# Fitting an antibody to the cytochrome c oxidase copper chaperone

A phenylalanine sits beside a leucine on an otherwise largely polar helix of the cytochrome c oxidase copper chaperone from Saccharomycetales. The binder facing it is an antibody Fv. Nothing here is measured: a model predicts every structure and every change in binding.

Target: MTETDKKQEQENHAECEDKPKPCCVCKPEKEERDTCILFNGQDSEKCKEFIEKYKECMKGYGFEVPSAN

Starting design: VH: QVQLVQSGAEVKKPGASVKVSCKASGYTFTNYLIHWVRQAPGQGLEWMGTILFSSGPTNYAQKFQGRVSMTRDTSTSTVYMELSSLRYEDTAVYYCARQLLYYDPYTDRYKIEEIAYWGQGTLVTVSS VL: QSVLTQPASVSGSPGQSITISCTGTSSDVGSLNDVSWYQQHPGKAPKLMIYEVSKRPSGVSSRFSGSKSGNTASLTISGLQAEDEADYYCFSQASGAELVFGGGTKLTVL

Co-folded model of the target and the binder:
Amino acid sequence: MTETDKKQEQENHAECEDKPKPCCVCKPEKEERDTCILFNGQDSEKCKEFIEKYKECMKGYGFEVPSAN
Amino acid sequence: QVQLVQSGAEVKKPGASVKVSCKASGYTFTNYLIHWVRQAPGQGLEWMGTILFSSGPTNYAQKFQGRVSMTRDTSTSTVYMELSSLRYEDTAVYYCARQLLYYDPYTDRYKIEEIAYWGQGTLVTVSS
Amino acid sequence: QSVLTQPASVSGSPGQSITISCTGTSSDVGSLNDVSWYQQHPGKAPKLMIYEVSKRPSGVSSRFSGSKSGNTASLTISGLQAEDEADYYCFSQASGAELVFGGGTKLTVL
Repeated sequence: MTETDKKQEQENHAECEDKPKPCCVCKPEKEERDTCILFNGQDSEKCKEFIEKYKECMKGYGFEVPSAN
Repeated sequence: QVQLVQSGAEVKKPGASVKVSCKASGYTFTNYLIHWVRQAPGQGLEWMGTILFSSGPTNYAQKFQGRVSMTRDTSTSTVYMELSSLRYEDTAVYYCARQLLYYDPYTDRYKIEEIAYWGQGTLVTVSS
Repeated sequence: QSVLTQPASVSGSPGQSITISCTGTSSDVGSLNDVSWYQQHPGKAPKLMIYEVSKRPSGVSSRFSGSKSGNTASLTISGLQAEDEADYYCFSQASGAELVFGGGTKLTVL
């Protein structure tokens, strides 16, 4: 990961190792959501299932996902 | 400086496949898209598909679905486009183009930059 | 298939101004909010001239300007010069992978 990638993401691998945080859980679901939105746009019907899948995964860890607006 | 260097021209027979490479150099970012765009002689620009370099997902234009495959090699910073079952109408110059991404943690979204960097083009000629 | 409509050709004399139009369809495709314009000389890769409707990349002459009105974007080239003779494409991108080029406009400088 480049220095620019670290700045853009504003996350660090070490932060995820100590305890469950939003950045540390549901990574596969987040990646699927992010990739779908990137390729198809935020409002695409194709991405609704991935948005919900990520939201439900996060809910299972006790996190609320902000509106996708 | 940022450069996208493509493999050399190719001559292929109908029914064959061609694999064109696009090597990125001059920058350290891995968070970008590579688009493939072709141009038949005397024709306009036609998008073929896109690959996300960092993790490899692809999205292909419907016209090429089933005939195009895009892959990448992170160790050499190279992207490949393979077009199979070639026809005479696939004769074209094939371009790769780079589009940087950045992640905005406040909106939890990727943002895209303008597409300014293009490879030099690879002529693929399909003839008997 | 392109959903951005451009005239096939335009012409002008040295020193004049010309405008190339790019009209999106009235659908979810062909949005003009983020329109770019590319110049392409024979045998060369496309060169970005305008992005985000009206912004010029570094190194692009101020003779090139972009604008939008309704569902039509425009590229204006003032002070035409012989080297401006090229093909010009409008471009819109609704997402990271849905790239749409206009059909292209051949500019002839007479």

Numbering is sequential along each chain, and residues without a heavy-chain or light-chain label belong to the target. Each variant is made from, and compared with, the best design so far, called the reference.

## Heavy-chain Tyr103Asn and Arg109Ser

In CDR-H3, the tyrosine hydrogen-bonds to Lys30. The arginine lies against Ile37 and hydrogen-bonds to Gln42, close to the like-charged Arg33. Do these substitutions impair predicted binding?

Result: Yes, predicted binding is impaired. The pose shifts, the asparagine only grazes Lys30 and Asp34, and the serine holds no contact. Lost reach probably outweighs any relief from charge repulsion.

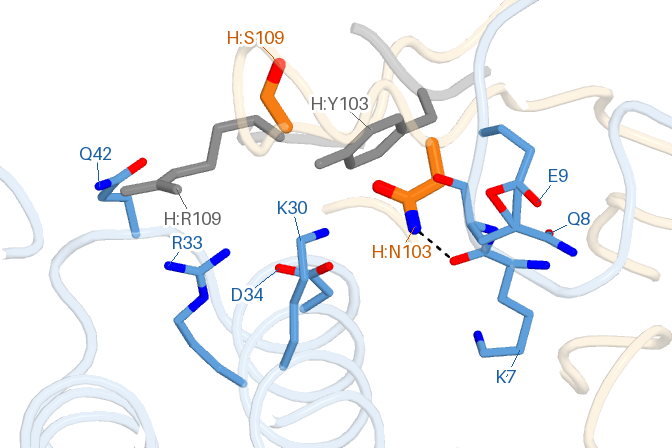
Heavy-chain Tyr103Asn and Arg109Ser near Lys30, Arg33 and Gln42, with old side chains gray, new ones orange and target residues blue. Only one of the repeated predictions is pictured each time, with dashes for its possible hydrogen bonds; the text follows the consensus of the predictions, so the two can differ.

## Heavy-chain Leu100Asp; light-chain Pro57Ala and Ala97Val

Only light-chain Ala97, in CDR-L3, touches the target, at Phe39. Does this variant gain or lose predicted affinity?

Result: Neither; predicted affinity is about the same, and the reference stays. In a shifted pose, the valine adds a backbone hydrogen bond with Phe39, perhaps offset by lost heavy-chain contacts with Lys30 and Ile37.

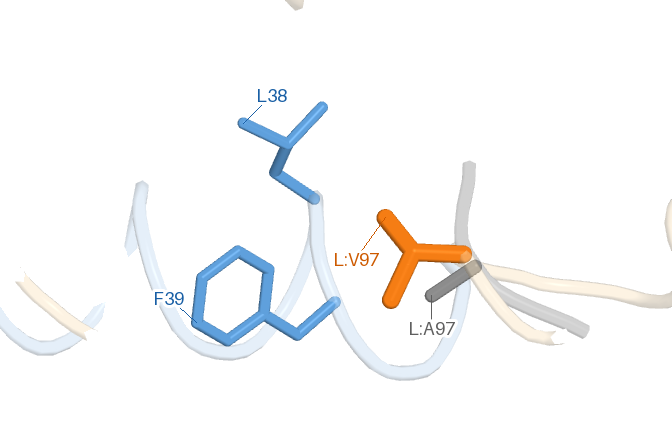
Light-chain Ala97Val beside Leu38 and Phe39.

## Heavy-chain Phe29Met and Leu101Ser

The CDR-H1 phenylalanine brushes Thr4, and the CDR-H3 leucine rests on Leu38. Is replacing them bad news?

Result: Yes, modelled binding suffers. The methionine makes no lasting contact, the serine scarcely reaches Leu38, and the shifted pose loses bonds to Lys30. A small polar side chain probably covers Leu38 poorly.

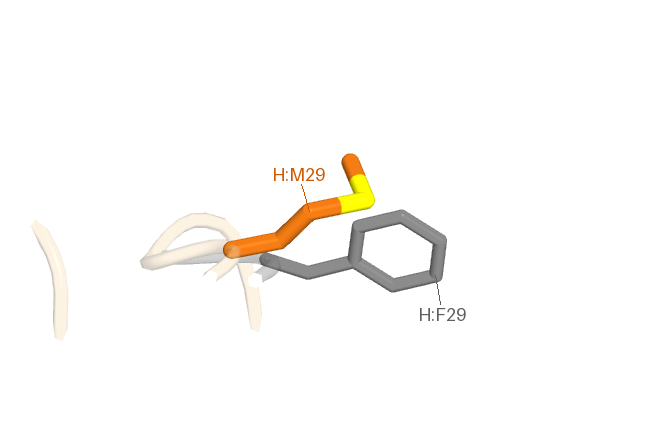
Heavy-chain Phe29Met, with no target residue close enough to draw.

## Heavy-chain Tyr106Trp and Arg109Pro

The CDR-H3 tyrosine has no steady partner, while the arginine engages Ile37 and Gln42. Is predicted binding impaired?

Result: Yes, severely, in the prediction. No reliable pose emerges, so contacts cannot explain the loss. Proline restricts the backbone and may distort the loop.

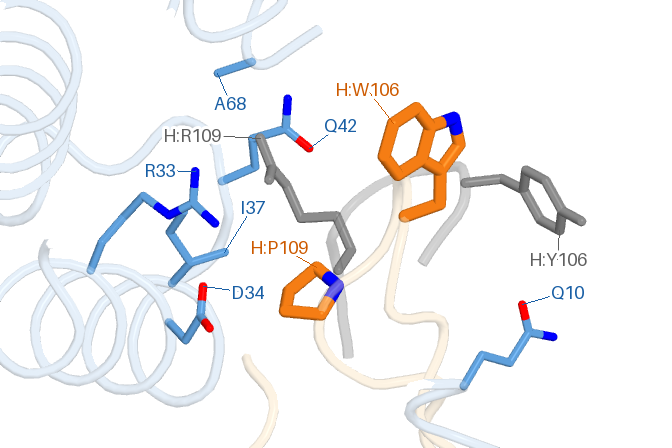
Heavy-chain Tyr106Trp and Arg109Pro, laid onto the reference pose near Arg33, Ile37 and Gln42.

## Heavy-chain Ser55Asn and Pro57Ala; light-chain Ala97Val

In CDR-H2, the serine just reaches Glu31 and the proline lies against Thr35 and Phe39. The light-chain alanine also meets Phe39. Is predicted affinity gained or lost?

Result: The variant gains predicted affinity and becomes the reference, carrying all three substitutions forward. In a shifted pose, the asparagine hydrogen-bonds to Glu31 and Thr35, and the new alanine stays against Phe39. The valine contacts Leu38 and Phe39 and bonds to the latter's backbone. Heavy-chain Arg109 gains Asn69, while heavy-chain Tyr103 loses its bond to Lys30.

Because the valine also appears in an earlier neutral variant, the asparagine's longer polar reach is a plausible contributor, though not an isolated one.

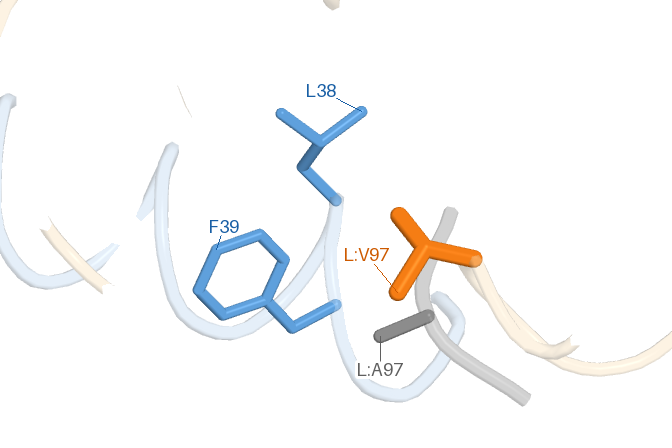
Light-chain Ala97Val with Leu38 and Phe39.

## Heavy-chain Tyr103Asp; light-chain Val97Pro

The tyrosine now only skims Lys30, while the valine holds Leu38 and Phe39. Is this pair bad news?

Result: Yes, computed binding suffers greatly. The aspartate forms salt bridges with Lys30 and Arg33, but the pose moves and CDR-H2 loses packing against Leu38 and Phe39. The proline touches Phe39 and Asn40 without the backbone hydrogen bond. New charge pairs apparently cannot repay that disruption.

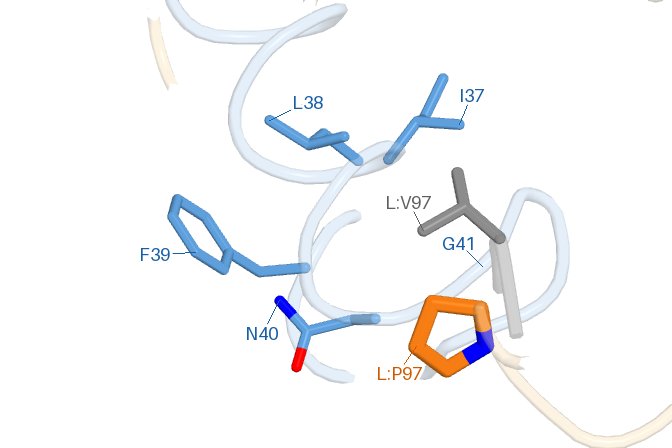
Light-chain Val97Pro near Leu38, Phe39 and Asn40.

## Heavy-chain Leu52Trp, Thr107Met and Tyr110Arg

The CDR-H2 leucine covers Leu38 and Phe39. In CDR-H3, the threonine grazes Asn69 and the tyrosine leans on Asp34. Do the substitutions impair predicted binding?

Result: Yes, predicted binding is badly impaired. With no dependable pose, causes are conjecture: tryptophan may crowd the hydrophobic pair, or arginine may substitute poorly for a flat ring.

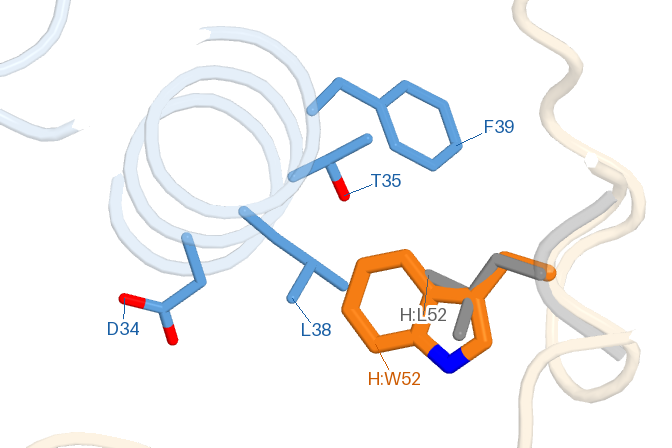
Heavy-chain Leu52Trp, laid onto the reference pose near Leu38 and Phe39.

## Heavy-chain Leu33Ile, Asn55Ile and Tyr110Glu

The CDR-H1 leucine brushes Leu38 and Phe39, the asparagine bonds to Glu31 and Thr35, and the tyrosine meets Asp34. Does predicted affinity rise or fall?

Result: Predicted affinity falls sharply, and the pose is uncertain. Isoleucine cannot make the asparagine's side-chain hydrogen bonds, and glutamate may repel Asp34.

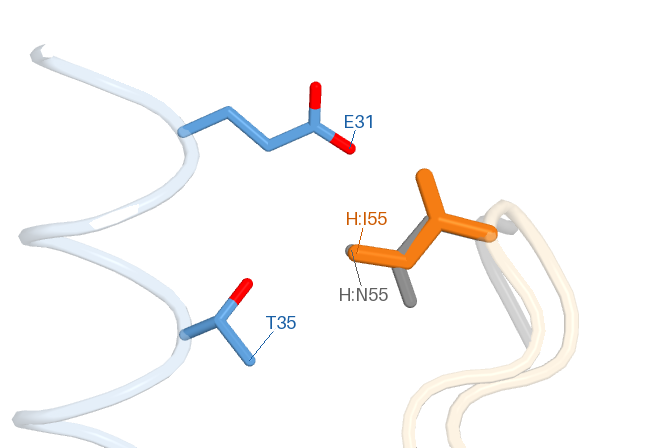
Heavy-chain Asn55Ile, laid onto the reference pose beside Glu31 and Thr35.

## Heavy-chain Tyr103His and Ile112Tyr; light-chain Val97Asp

The tyrosine skims Lys30, the CDR-H3 isoleucine skims Leu38, and the valine holds Leu38 and Phe39. Is this combination bad news?

Result: Yes, modelled binding suffers heavily. The new tyrosine contacts Leu38 and bonds to its backbone, but the histidine merely grazes Glu11. The aspartate touches Phe39 yet loses Leu38 and the backbone bond. A carboxylate probably pays dearly for shedding water here.

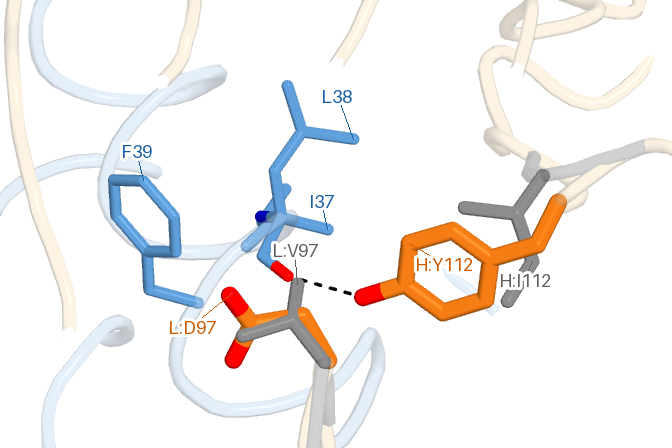
Light-chain Val97Asp and heavy-chain Ile112Tyr near Ile37, Leu38 and Phe39.

## Heavy-chain Arg109Met and Tyr110Lys

The arginine lies against Ile37 and hydrogen-bonds to Gln42, Asn69 and the Ala68 backbone. The tyrosine rests on Asp34. Is predicted binding impaired?

Result: Yes, it is predicted to weaken. The methionine keeps only Ile37, the lysine just brushes Glu31, and heavy-chain Asp108 loses its salt bridge to Lys30. Lost polar bonds and lost ring packing may both matter.

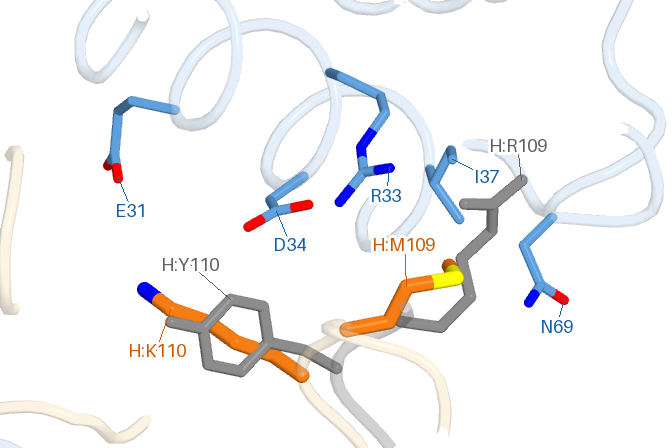
Heavy-chain Arg109Met and Tyr110Lys near Glu31, Asp34 and Ile37.

## Heavy-chain Tyr103Leu and Arg109Gln; light-chain Gly96Val

The tyrosine grazes Lys30, and the arginine spans Ile37, Gln42 and the target's C-terminus. The CDR-L3 glycine lightly touches Leu38 through Gly41. Does the variant gain or lose predicted affinity?

Result: It loses much predicted affinity. The leucine still grazes Lys30, and the glutamine keeps only Gln42. The new valine meets Leu38 and Phe39, but neighbouring light-chain Val97 loses Leu38 and its backbone bond, which suggests crowding.

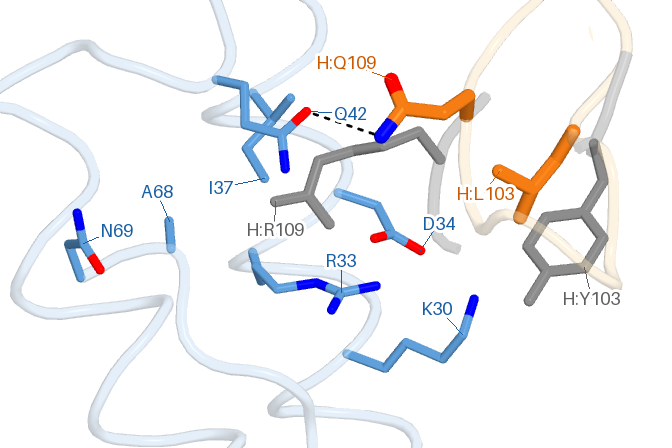
Heavy-chain Arg109Gln and Tyr103Leu near Lys30, Ile37 and Gln42.

## Heavy-chain Leu100Pro and Arg109Tyr; light-chain Val97Ala

The CDR-H3 leucine has no steady contact, the arginine bonds to Gln42, Ala68 and Asn69, and the valine holds Leu38 and Phe39. Is changing them bad news?

Result: No, the news is neutral: predicted binding is about the same, and the reference stays. In a shifted pose, the proline makes no lasting contact and the alanine retains Phe39. The tyrosine lies against Arg33, Gln42 and Ala68, so its broad, uncharged ring may compensate for the lost hydrogen bonds.

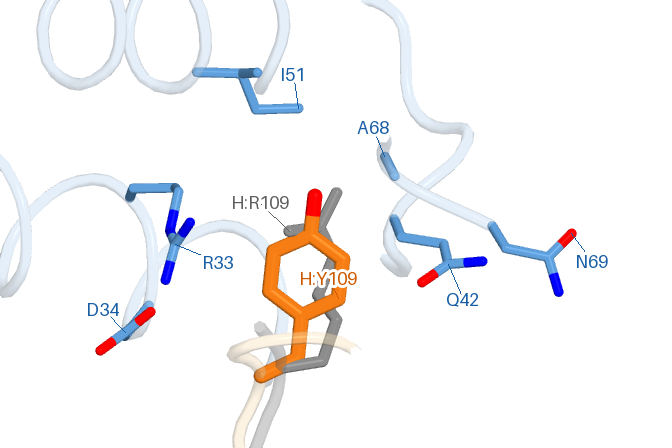
Heavy-chain Arg109Tyr near Arg33, Gln42 and Ala68.

## Heavy-chain Leu52Gly and Asn55Thr; light-chain Gly96Ser

The leucine covers Leu38 and Phe39, the asparagine bonds to Glu31 and Thr35, and the light-chain glycine skirts the helix end. Is predicted binding impaired?

Result: Yes, computed binding is far weaker, with no trustworthy pose to show why. Removing the leucine may leave a cavity, and threonine may fall short of the asparagine's partners.

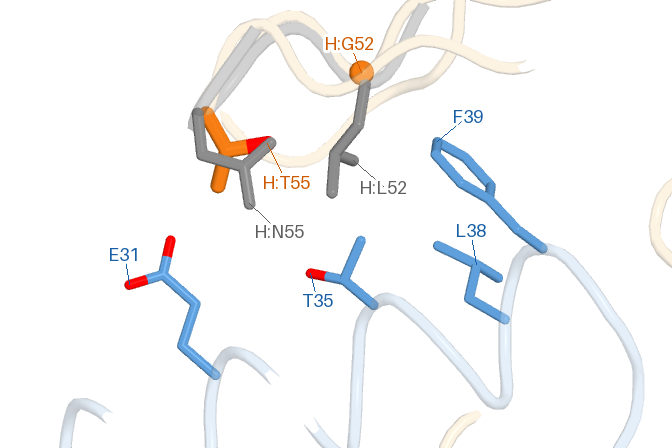
Heavy-chain Asn55Thr and Leu52Gly, laid onto the reference pose near Glu31, Thr35, Leu38 and Phe39.

## Heavy-chain Thr58Leu and Asn59Ile

In CDR-H2, the threonine grazes Phe39 and the asparagine sits against it. Is predicted affinity gained or lost?

Result: Much predicted affinity is lost. The pose is unresolved, leaving the cause unclear, but extra hydrophobicity near Phe39 is evidently no guarantee of improvement.

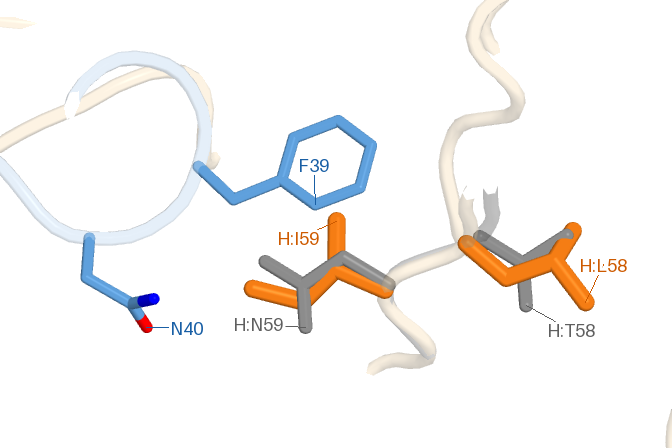
Heavy-chain Asn59Ile and Thr58Leu, laid onto the reference pose beside Phe39 and Asn40.

## Heavy-chain Leu101Ile; light-chain Val97Ala

Both old residues contact Leu38, and the valine also engages Phe39. Are such conservative substitutions bad news?

Result: Yes, modelled binding suffers. The isoleucine keeps Leu38 and adds a backbone hydrogen bond to Gln8, while the alanine keeps only its Phe39 packing. CDR-H3 loses bonds to Lys30 and Gln42. Since the alanine is tolerated in another combination, isoleucine's branching may be unsettling that loop.

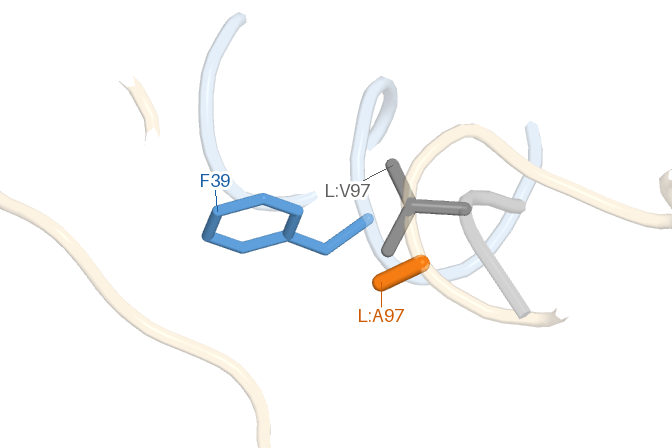
Light-chain Val97Ala beside Phe39.

## Heavy-chain Leu33Ile, Asp108Val and Arg109Trp

The leucine brushes Leu38 and Phe39. The CDR-H3 aspartate forms salt bridges with Lys30 and Arg33, and the arginine bonds to Gln42, Ala68 and Asn69. Is predicted binding impaired?

Result: Yes, predicted binding is greatly impaired. In a shifted pose, the valine keeps a backbone bond to Arg33 and touches Tyr54, while the tryptophan lies on Arg33 and Ile37. This packing probably cannot replace the salt bridges and hydrogen bonds.

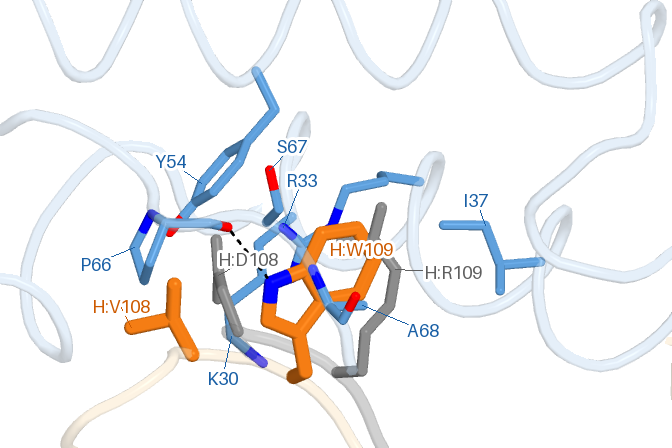
Heavy-chain Arg109Trp and Asp108Val near Lys30, Arg33, Ile37 and Tyr54.

## Heavy-chain Arg109Lys; light-chain Gly96Lys

The arginine spans Ile37, Gln42, Ala68 and Asn69, and the glycine skims Leu38 through Gly41. Does predicted affinity rise or fall?

Result: Predicted affinity falls steeply. The heavy-chain lysine hardly reaches Gln42 and Ala68, and the light-chain lysine rests on Asn40. Charge alone seems unable to replace arginine's flat, hydrogen-bonding tip, and bulk in place of glycine may add to the cost.

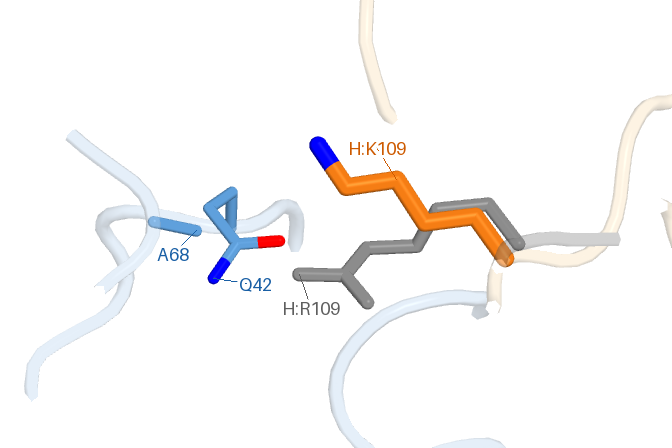
Heavy-chain Arg109Lys near Gln42 and Ala68.

## Heavy-chain Leu100Asp and Ile112Lys

The leucine has no steady partner, and the isoleucine only grazes Leu38. Is introducing two charges bad news?

Result: No, good news: predicted binding rises, and both substitutions enter the reference. The lysine lies against Leu38, probably through its long hydrocarbon stem, while light-chain Val97 gives up that contact. The aspartate has no steady target contact, so any contribution is likely indirect. Neither substitution is tested alone.

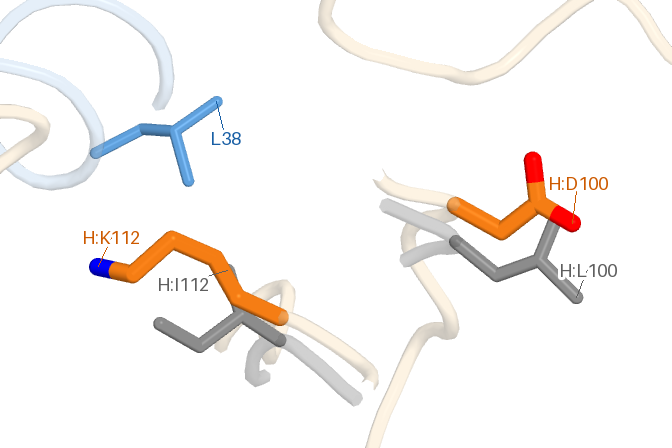
Heavy-chain Leu100Asp and Ile112Lys with Leu38.

## What the target wants from a binder

The best design combines heavy-chain Ser55Asn, Pro57Ala, Leu100Asp and Ile112Lys with light-chain Ala97Val. Its predicted binding is far better than the start's, and its interface is modelled with moderate confidence.

Final design: VH: QVQLVQSGAEVKKPGASVKVSCKASGYTFTNYLIHWVRQAPGQGLEWMGTILFSNGATNYAQKFQGRVSMTRDTSTSTVYMELSSLRYEDTAVYYCARQDLYYDPYTDRYKKEEIAYWGQGTLVTVSS VL: QSVLTQPASVSGSPGQSITISCTGTSSDVGSLNDVSWYQQHPGKAPKLMIYEVSKRPSGVSSRFSGSKSGNTASLTISGLQAEDEADYYCFSQASGVELVFGGGTKLTVL

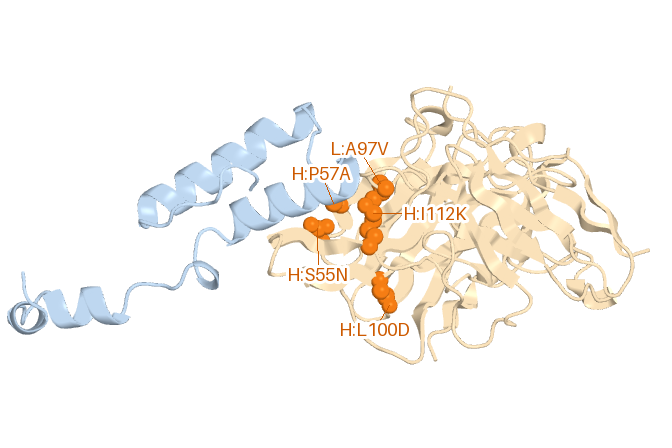
The final complex, target pale blue and binder pale orange, with side chains that differ from the start as orange spheres.

The predictions favor surrounding Leu38 and Phe39 with snug aliphatic surfaces: heavy-chain Leu52, Ala57, Leu101 and probably the stem of Lys112, plus light-chain Val97 with its backbone hydrogen bond. They also favor retaining heavy-chain Asn59 against Phe39 and the compact light-chain Gly96 at the helix end.

Around that core, they favor matched partners: the amide of heavy-chain Asn55 for Glu31 and Thr35, acidic heavy-chain Asp108 for Lys30 and Arg33, and aromatic heavy-chain Tyr110 against Asp34. Heavy-chain Arg109 reaches Gln42 and the C-terminus, though tyrosine is tolerated there in one combination.

They disfavor drastic size changes at heavy-chain 52, charge at heavy-chain 110, enlarging light-chain 96, and proline or aspartate at light-chain 97. Every variant combines substitutions, so each of these preferences remains an inference.